# Mutating a nanobody against a ribosomal subunit interface protein

The target is the ribosomal subunit interface protein from the Parcubacteria group.

Target sequence: MRVVLKQKNLAFTPAIREYADKKLVTPVRRIVGRGAADELVILEIEIARTTTHQRKGLVYYAEANVSWGKKLIRVEAQDQDIYAAIDALKDELEGRLKSLKEKSVSLNRKRARNAKQIIRQKM

Starting nanobody, numbered sequentially along the chain: QVQLVESGGGLVQAGGSLRLSCAASGSIFNVYTMGWYRQAPGKQREVVATSTDYGITYYADSVKGRFTISRDNDKNTVDLQMNNLKPEDTADYYCRAYIKRRGEPGRFYWGQGTQVTVSS

Computed backbone of the complex, before any changes:
Amino acid sequence: MRVVLKQKNLAFTPAIREYADKKLVTPVRRIVGRGAADELVILEIEIARTTTHQRKGLVYYAEANVSWGKKLIRVEAQDQDIYAAIDALKDELEGRLKSLKEKSVSLNRKRARNAKQIIRQKM
Amino acid sequence: QVQLVESGGGLVQAGGSLRLSCAASGSIFNVYTMGWYRQAPGKQREVVATSTDYGITYYADSVKGRFTISRDNDKNTVDLQMNNLKPEDTADYYCRAYIKRRGEPGRFYWGQGTQVTVSS
Repeated sequence: MRVVLKQKNLAFTPAIREYADKKLVTPVRRIVGRGAADELVILEIEIARTTTHQRKGLVYYAEANVSWGKKLIRVEAQDQDIYAAIDALKDELEGRLKSLKEKSVSLNRKRARNAKQIIRQKM
Repeated sequence: QVQLVESGGGLVQAGGSLRLSCAASGSIFNVYTMGWYRQAPGKQREVVATSTDYGITYYADSVKGRFTISRDNDKNTVDLQMNNLKPEDTADYYCRAYIKRRGEPGRFYWGQGTQVTVSS
């Protein structure tokens, strides 16, 4: 899995990097690294500080994009605290990835059953 | 279910100190970031301080050096030590935590709030 970090008006400090690694990178690697396909997986994590909301509350934005073969998952969250935004991002991203993985496994089982039936009919 | 209970608010003179405490209880699987937010009359609710489940802390610029957040992951509590209090610290203070209940997506929970009044 390849990891790409992007930032806009907010730097990946050691603390933010550590939290993103623990909450996003590690869990995603576990989910996709156990997949049956040798597909290239790219996890892109973006953090940003919104300039429009600096005086009014929500100042931090976090986004994760997972490219897994032809599939793309994009999740995002905003909060006055970047770590809380990452918490919300983690939970939604894991749910979306597990659902995608379950759909892939189900389709592969259907294709395998159909291939078996075709082989037996030709025999 | 899940409940956040705050305590420790009150009336204090400028330059004084208060300690707020918040405990999360109920059917908890994981507690992630916990923190304190405040809302003064006519203003938007703003972050004061937060602490992650890994001990990473964040402070609003207005409270850095005066407030200290601490957390006990065994008790699911988060405390805010407020020193050198100023009249502009007067607000309702709310505990918030991102909490996952077993078998459910995580979400933010709010306490009911505790009033802090700093007189000059």

All structures and effects described here come from computational predictions of the interface, not from measurements.

## T52L + R96N

As long as T52L + R96N is included, the binder is predicted to fall far short of the reference, the best design so far (here the starting sequence). In the reference, T52 in CDR2 rests against target Y19 and Y83, and R96 in CDR3 forms a salt bridge with target D79. Leucine adds bulk and asparagine removes the charge. The mutant cannot be placed reliably, and either mutation could be responsible.

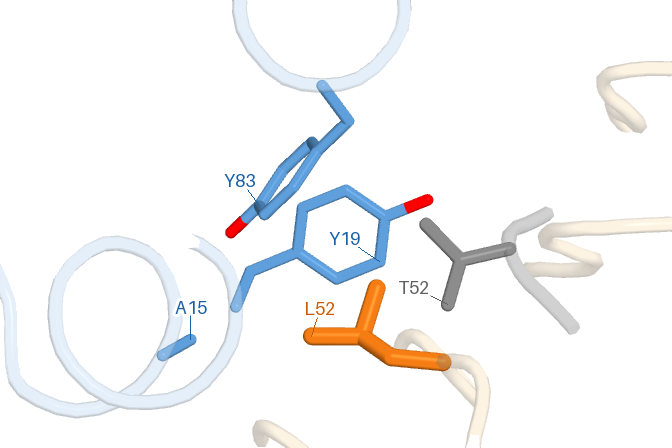
T52L near target A15, Y19 and Y83, with the old side chain gray, the new one orange and target residues blue. The close-ups each come from a single predicted structure, whose polar contacts are dashed; the text goes by what most predictions agree on, which may be fewer bonds.

## T52F + I56V

The T52F + I56V change seems to hurt predicted binding badly. Binder I56, also in CDR2, lies against target A15 and the same two tyrosines as T52. Phenylalanine may crowd this patch while the shorter valine covers less of it, but the model offers no dependable pose to confirm this.

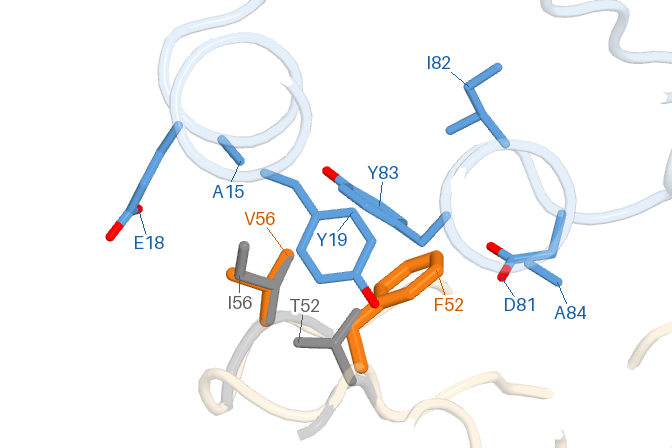
T52F + I56V laid onto the reference pose, near target A15, Y19 and Y83.

## Y98L

Next to the reference, the Y98L mutant is predicted to bind far worse, and its placement is uncertain. Binder Y98 in CDR3 lies across D87, A88 and D91 on a target helix. Leucine has neither a broad ring nor a hydroxyl, and probably suits this partly acidic surface poorly.

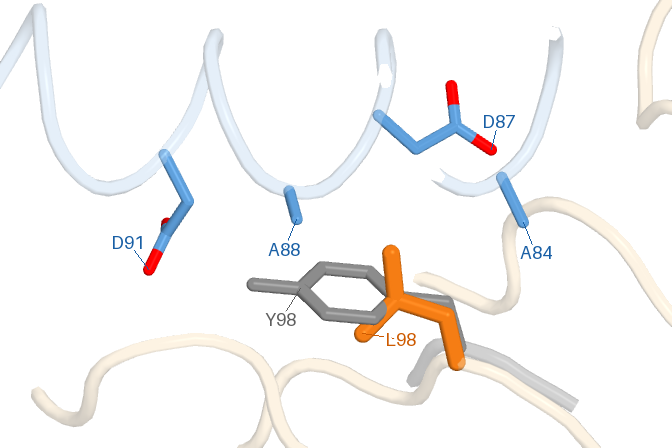
Y98L near target A84, D87, A88 and D91.

## N30R + Y58S

With N30R + Y58S included, the binder is predicted to outbind the reference by a wide margin, and this mutant becomes the reference. Binder position 30 in CDR1 makes no persistent contact before or after. In CDR2, Y58 only grazes target Y60, Q80, D81 and Y83, and serine keeps faint contact with the last two. Removing a large, poorly engaged ring may let the binder settle, but the contacts do not explain the gain or show which mutation supplies it.

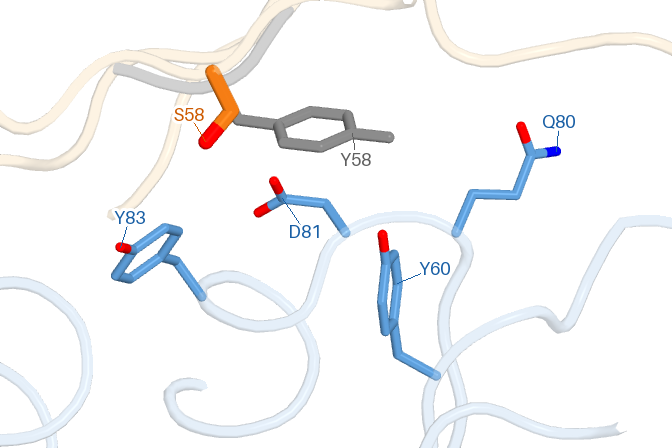
Y58S near target Y60, Q80, D81 and Y83.

## R30N + I56P

The R30N + I56P change appears very damaging to predicted binding. Binder position 30 still has no lasting contact, while P56 leaves target A15, Y19 and Y83 and merely brushes R49 and Y60. The binder shifts: framework R45 and V47 lose their backbone hydrogen bonds to target Q80, and Y98 loses contact with target D91. Proline may distort CDR2, although the reversion at position 30 could also contribute.

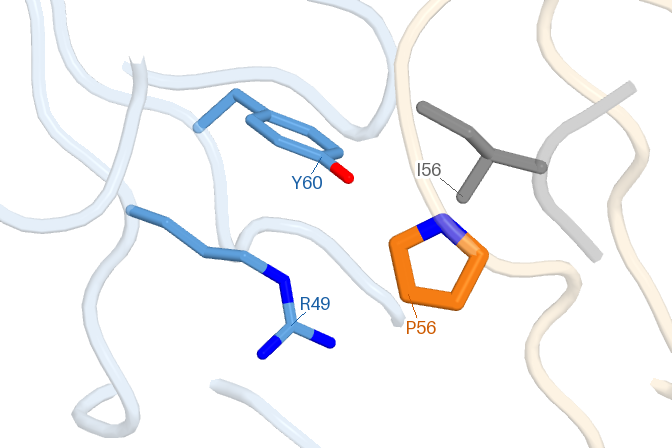
I56P near target R49 and Y60, with the old binder laid onto the new pose.

## G106A

Compared with the reference, the G106A mutant is expected to bind much worse. The backbone of binder G106 in CDR3 hydrogen-bonds to target D91, and with alanine no trustworthy pose emerges. Glycine may allow a close approach or a backbone conformation that even a methyl group obstructs.

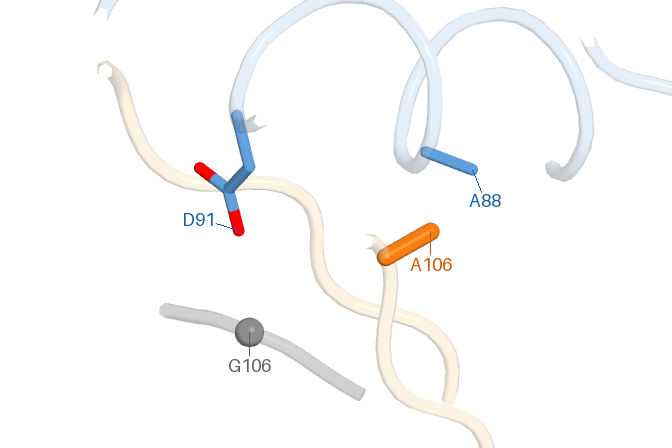
G106A laid onto the reference pose, near target A88 and D91.

## T52I + Y54I

A binder carrying T52I + Y54I is predicted to underperform the reference severely, and its position is unresolved. Binder Y54 in CDR2 lies against target Y19, K22 and K23, where a ring can meet both an aromatic neighbor and the lysines' long chains. Isoleucine gives up that flat face, and at position 52 it replaces a hydroxyl with a larger, nonpolar group. Either could matter.

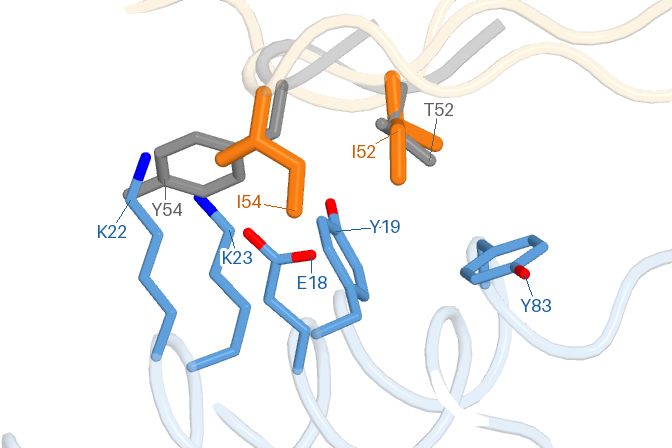
T52I + Y54I near target Y19, K22, K23 and Y83.

## Y98D + G106Y

The Y98D + G106Y change seems to weaken modelled binding greatly, leaving no credible pose. Aspartate at binder position 98 would bring negative charge toward target D87 and D91. Tyrosine at 106 adds a ring where alanine is already poorly tolerated, so both mutations are plausible causes.

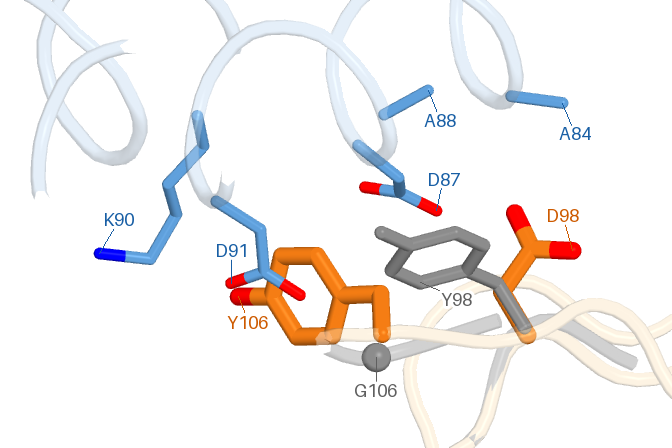
Y98D + G106Y laid onto the reference pose, near target D87, A88 and D91.

## Y32L + S58Y

Beside the reference, the Y32L + S58Y mutant is predicted to bind far more weakly. Binder Y32 in CDR1 contacts target D87 and K90, whereas leucine keeps only D87. The restored Y58 skims target Y60 and D81. The pose moves, costing binder D53 its hydrogen bond to target Y19 and binder I56 its contact with A15. This fits a preference for serine at 58 but does not isolate it.

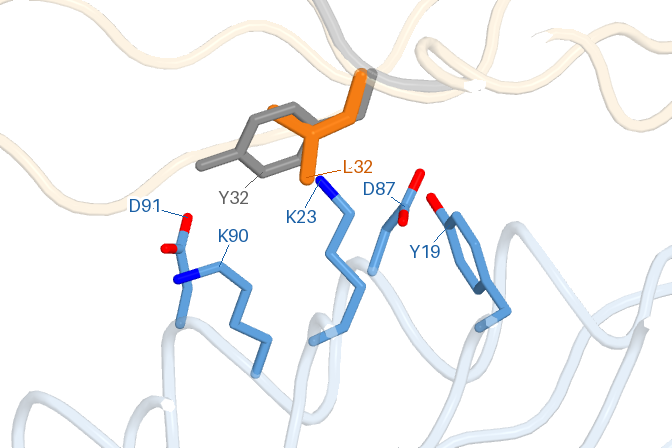
Y32L near target Y19, K23, D87, K90 and D91.

## T52L

As long as T52L is included, the binder is expected to trail the reference by a long way. On its own, this mutation is enough to leave the pose undetermined. Every larger residue tried at binder position 52 appears in a much weaker mutant, which suggests limited room beside target Y19 and Y83.

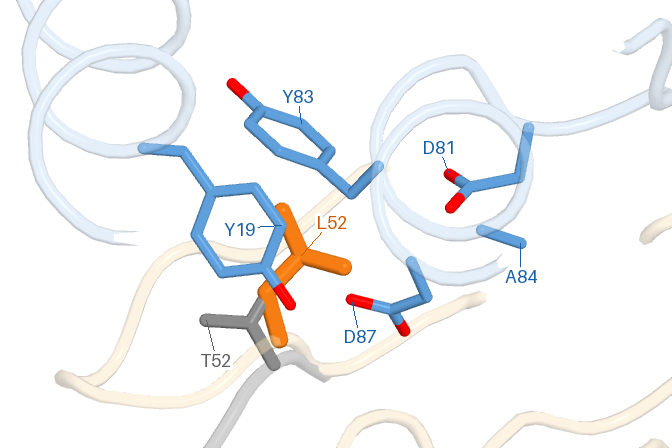
T52L laid onto the reference pose, near target Y19 and Y83.

## Y32S

The Y32S change seems to help predicted binding clearly, and it joins N30R + Y58S in the new reference. Binder S32 gives up the tyrosine's contact with target K90, stays against D87 and gains a hydrogen bond to K23. A small hydroxyl-bearing side chain apparently suits this charged spot, offering a bond that leucine cannot make.

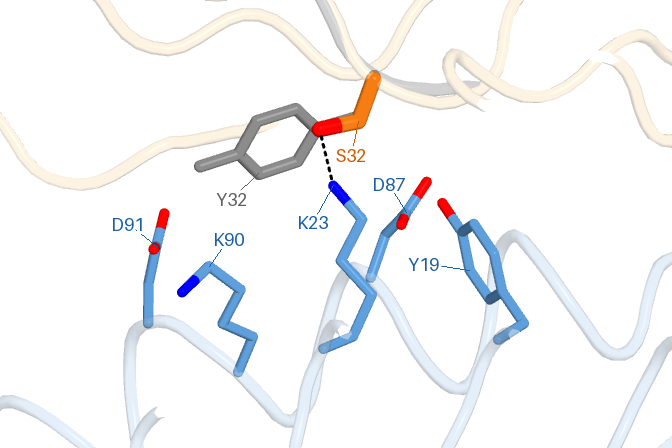
Y32S near target K23, D87 and K90.

## D53E + G106A

Next to the reference, the D53E + G106A mutant is computed to bind much worse. Binder D53 in CDR2 hydrogen-bonds to target Y19 and forms a salt bridge with K23, despite the like charge of target D87 nearby. The longer glutamate hardly reaches either partner, and A106 loses the backbone bond to target D91. Because G106A is harmful alone, the cost of D53E is unknown.

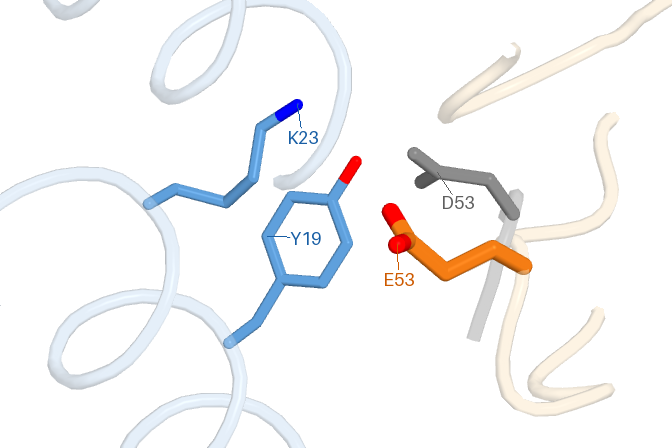
D53E near target Y19 and K23.

## T33N + Y98W

With T33N + Y98W, the binder is predicted to underperform the reference by a clear margin. Binder T33 in CDR1 hydrogen-bonds through its side chain to target Y19 and D87. Asparagine keeps only the backbone bond to D87, instead bonding to D81 and touching A84. Binder W98 preserves the tyrosine's contacts with target D87 and A88 and the hydrogen bond to D91 seen in this reference. The contacts point toward position 33, though the two effects are not separated.

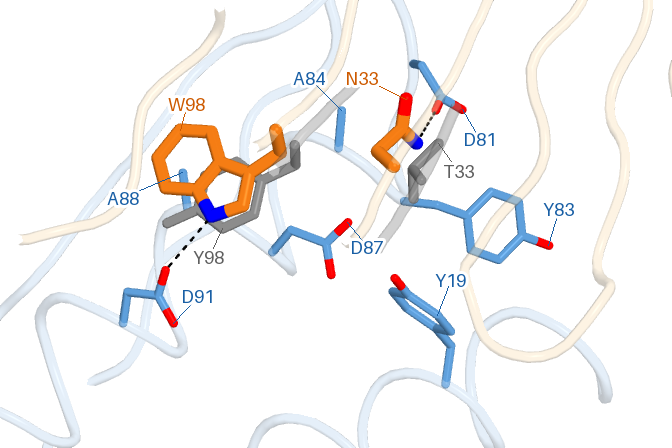
T33N + Y98W near target Y19, D81, A84, D87, A88 and D91.

## T50Y

The T50Y change looks very costly to predicted binding. Binder T50 in CDR2 sits against target D81 and hydrogen-bonds to it. Tyrosine also has a hydroxyl, but carries it much farther out, and its ring probably does not fit. No reliable pose is found.

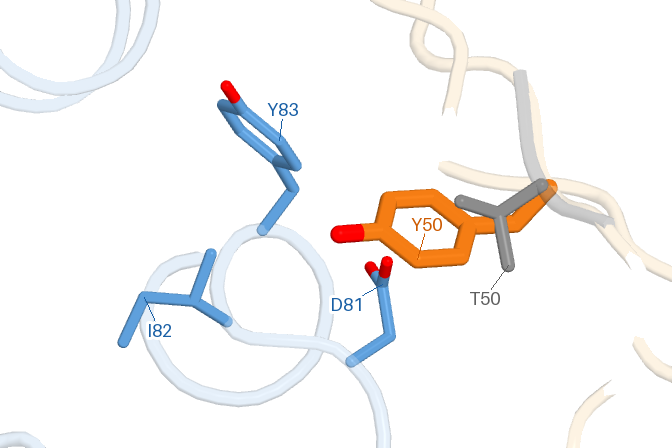
T50Y laid onto the reference pose, near target D81, I82 and Y83.

## T33A

Relative to the reference, the T33A mutant is predicted to bind far worse. Binder A33 retains the backbone bond to target D87 but loses the side-chain bonds to Y19 and D87. Asparagine loses the same pair, so the threonine hydroxyl appears valuable as a link between two target helices.

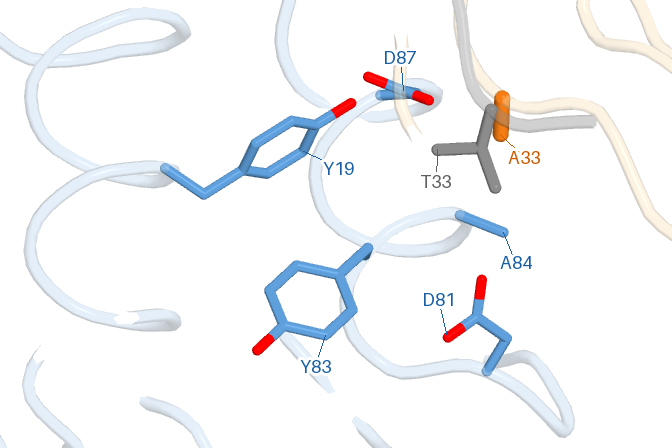
T33A near target Y19 and D87.

## S32A + T50P

As long as S32A + T50P is included, the binder is expected to lag far behind the reference, with no well-defined pose. The mutations remove the binder hydroxyls that bond to target K23 and D81, respectively, and proline may also strain the backbone. Their shares of the loss cannot be told apart.

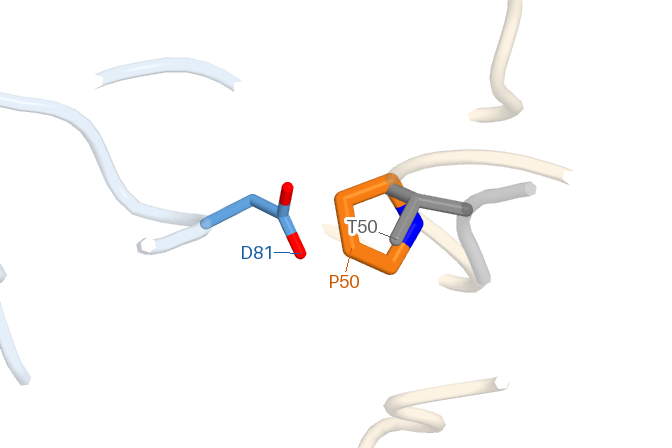
T50P laid onto the reference pose, near target D81.

## What this target wants from a binder

The best design carries N30R + Y32S + Y58S. It has a confidently modelled interface and is predicted to bind far better than the starting nanobody.

Final sequence: QVQLVESGGGLVQAGGSLRLSCAASGSIFRVSTMGWYRQAPGKQREVVATSTDYGITSYADSVKGRFTISRDNDKNTVDLQMNNLKPEDTADYYCRAYIKRRGEPGRFYWGQGTQVTVSS

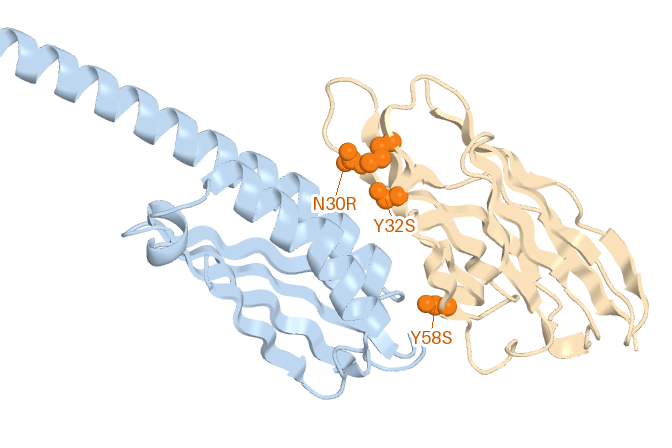
The final complex, with the target pale blue, the binder pale orange and side chains that differ from the start as orange spheres.

The predictions favor short polar side chains facing the target's charged residues: binder S32 and D53 at K23, T33 between Y19 and D87, and T50 at D81. Around target Y19 and Y83, they favor compact T52, flanked by aromatic Y54 and hydrophobic I56, although those two are changed only in pairs. Along target D87, A88 and D91, they favor an aromatic residue at binder position 98 and glycine at 106.

The final model also pairs binder R96 with target D79 and F108 with A84. In the framework, binder R45 and V47 make backbone bonds to target Q80, and Q44 contacts R55 and K56. Binder S58 and R30 are favored only as a pair, and R30 ends up near the like charges of target K23 and K90, so its own benefit is uncertain.

The predictions argue against added bulk at binder positions 50, 52 and 106, losing the hydroxyl at 33, and leucine at 98. With less certainty, they also disfavor proline at 50 or 56 and negative charge at 98.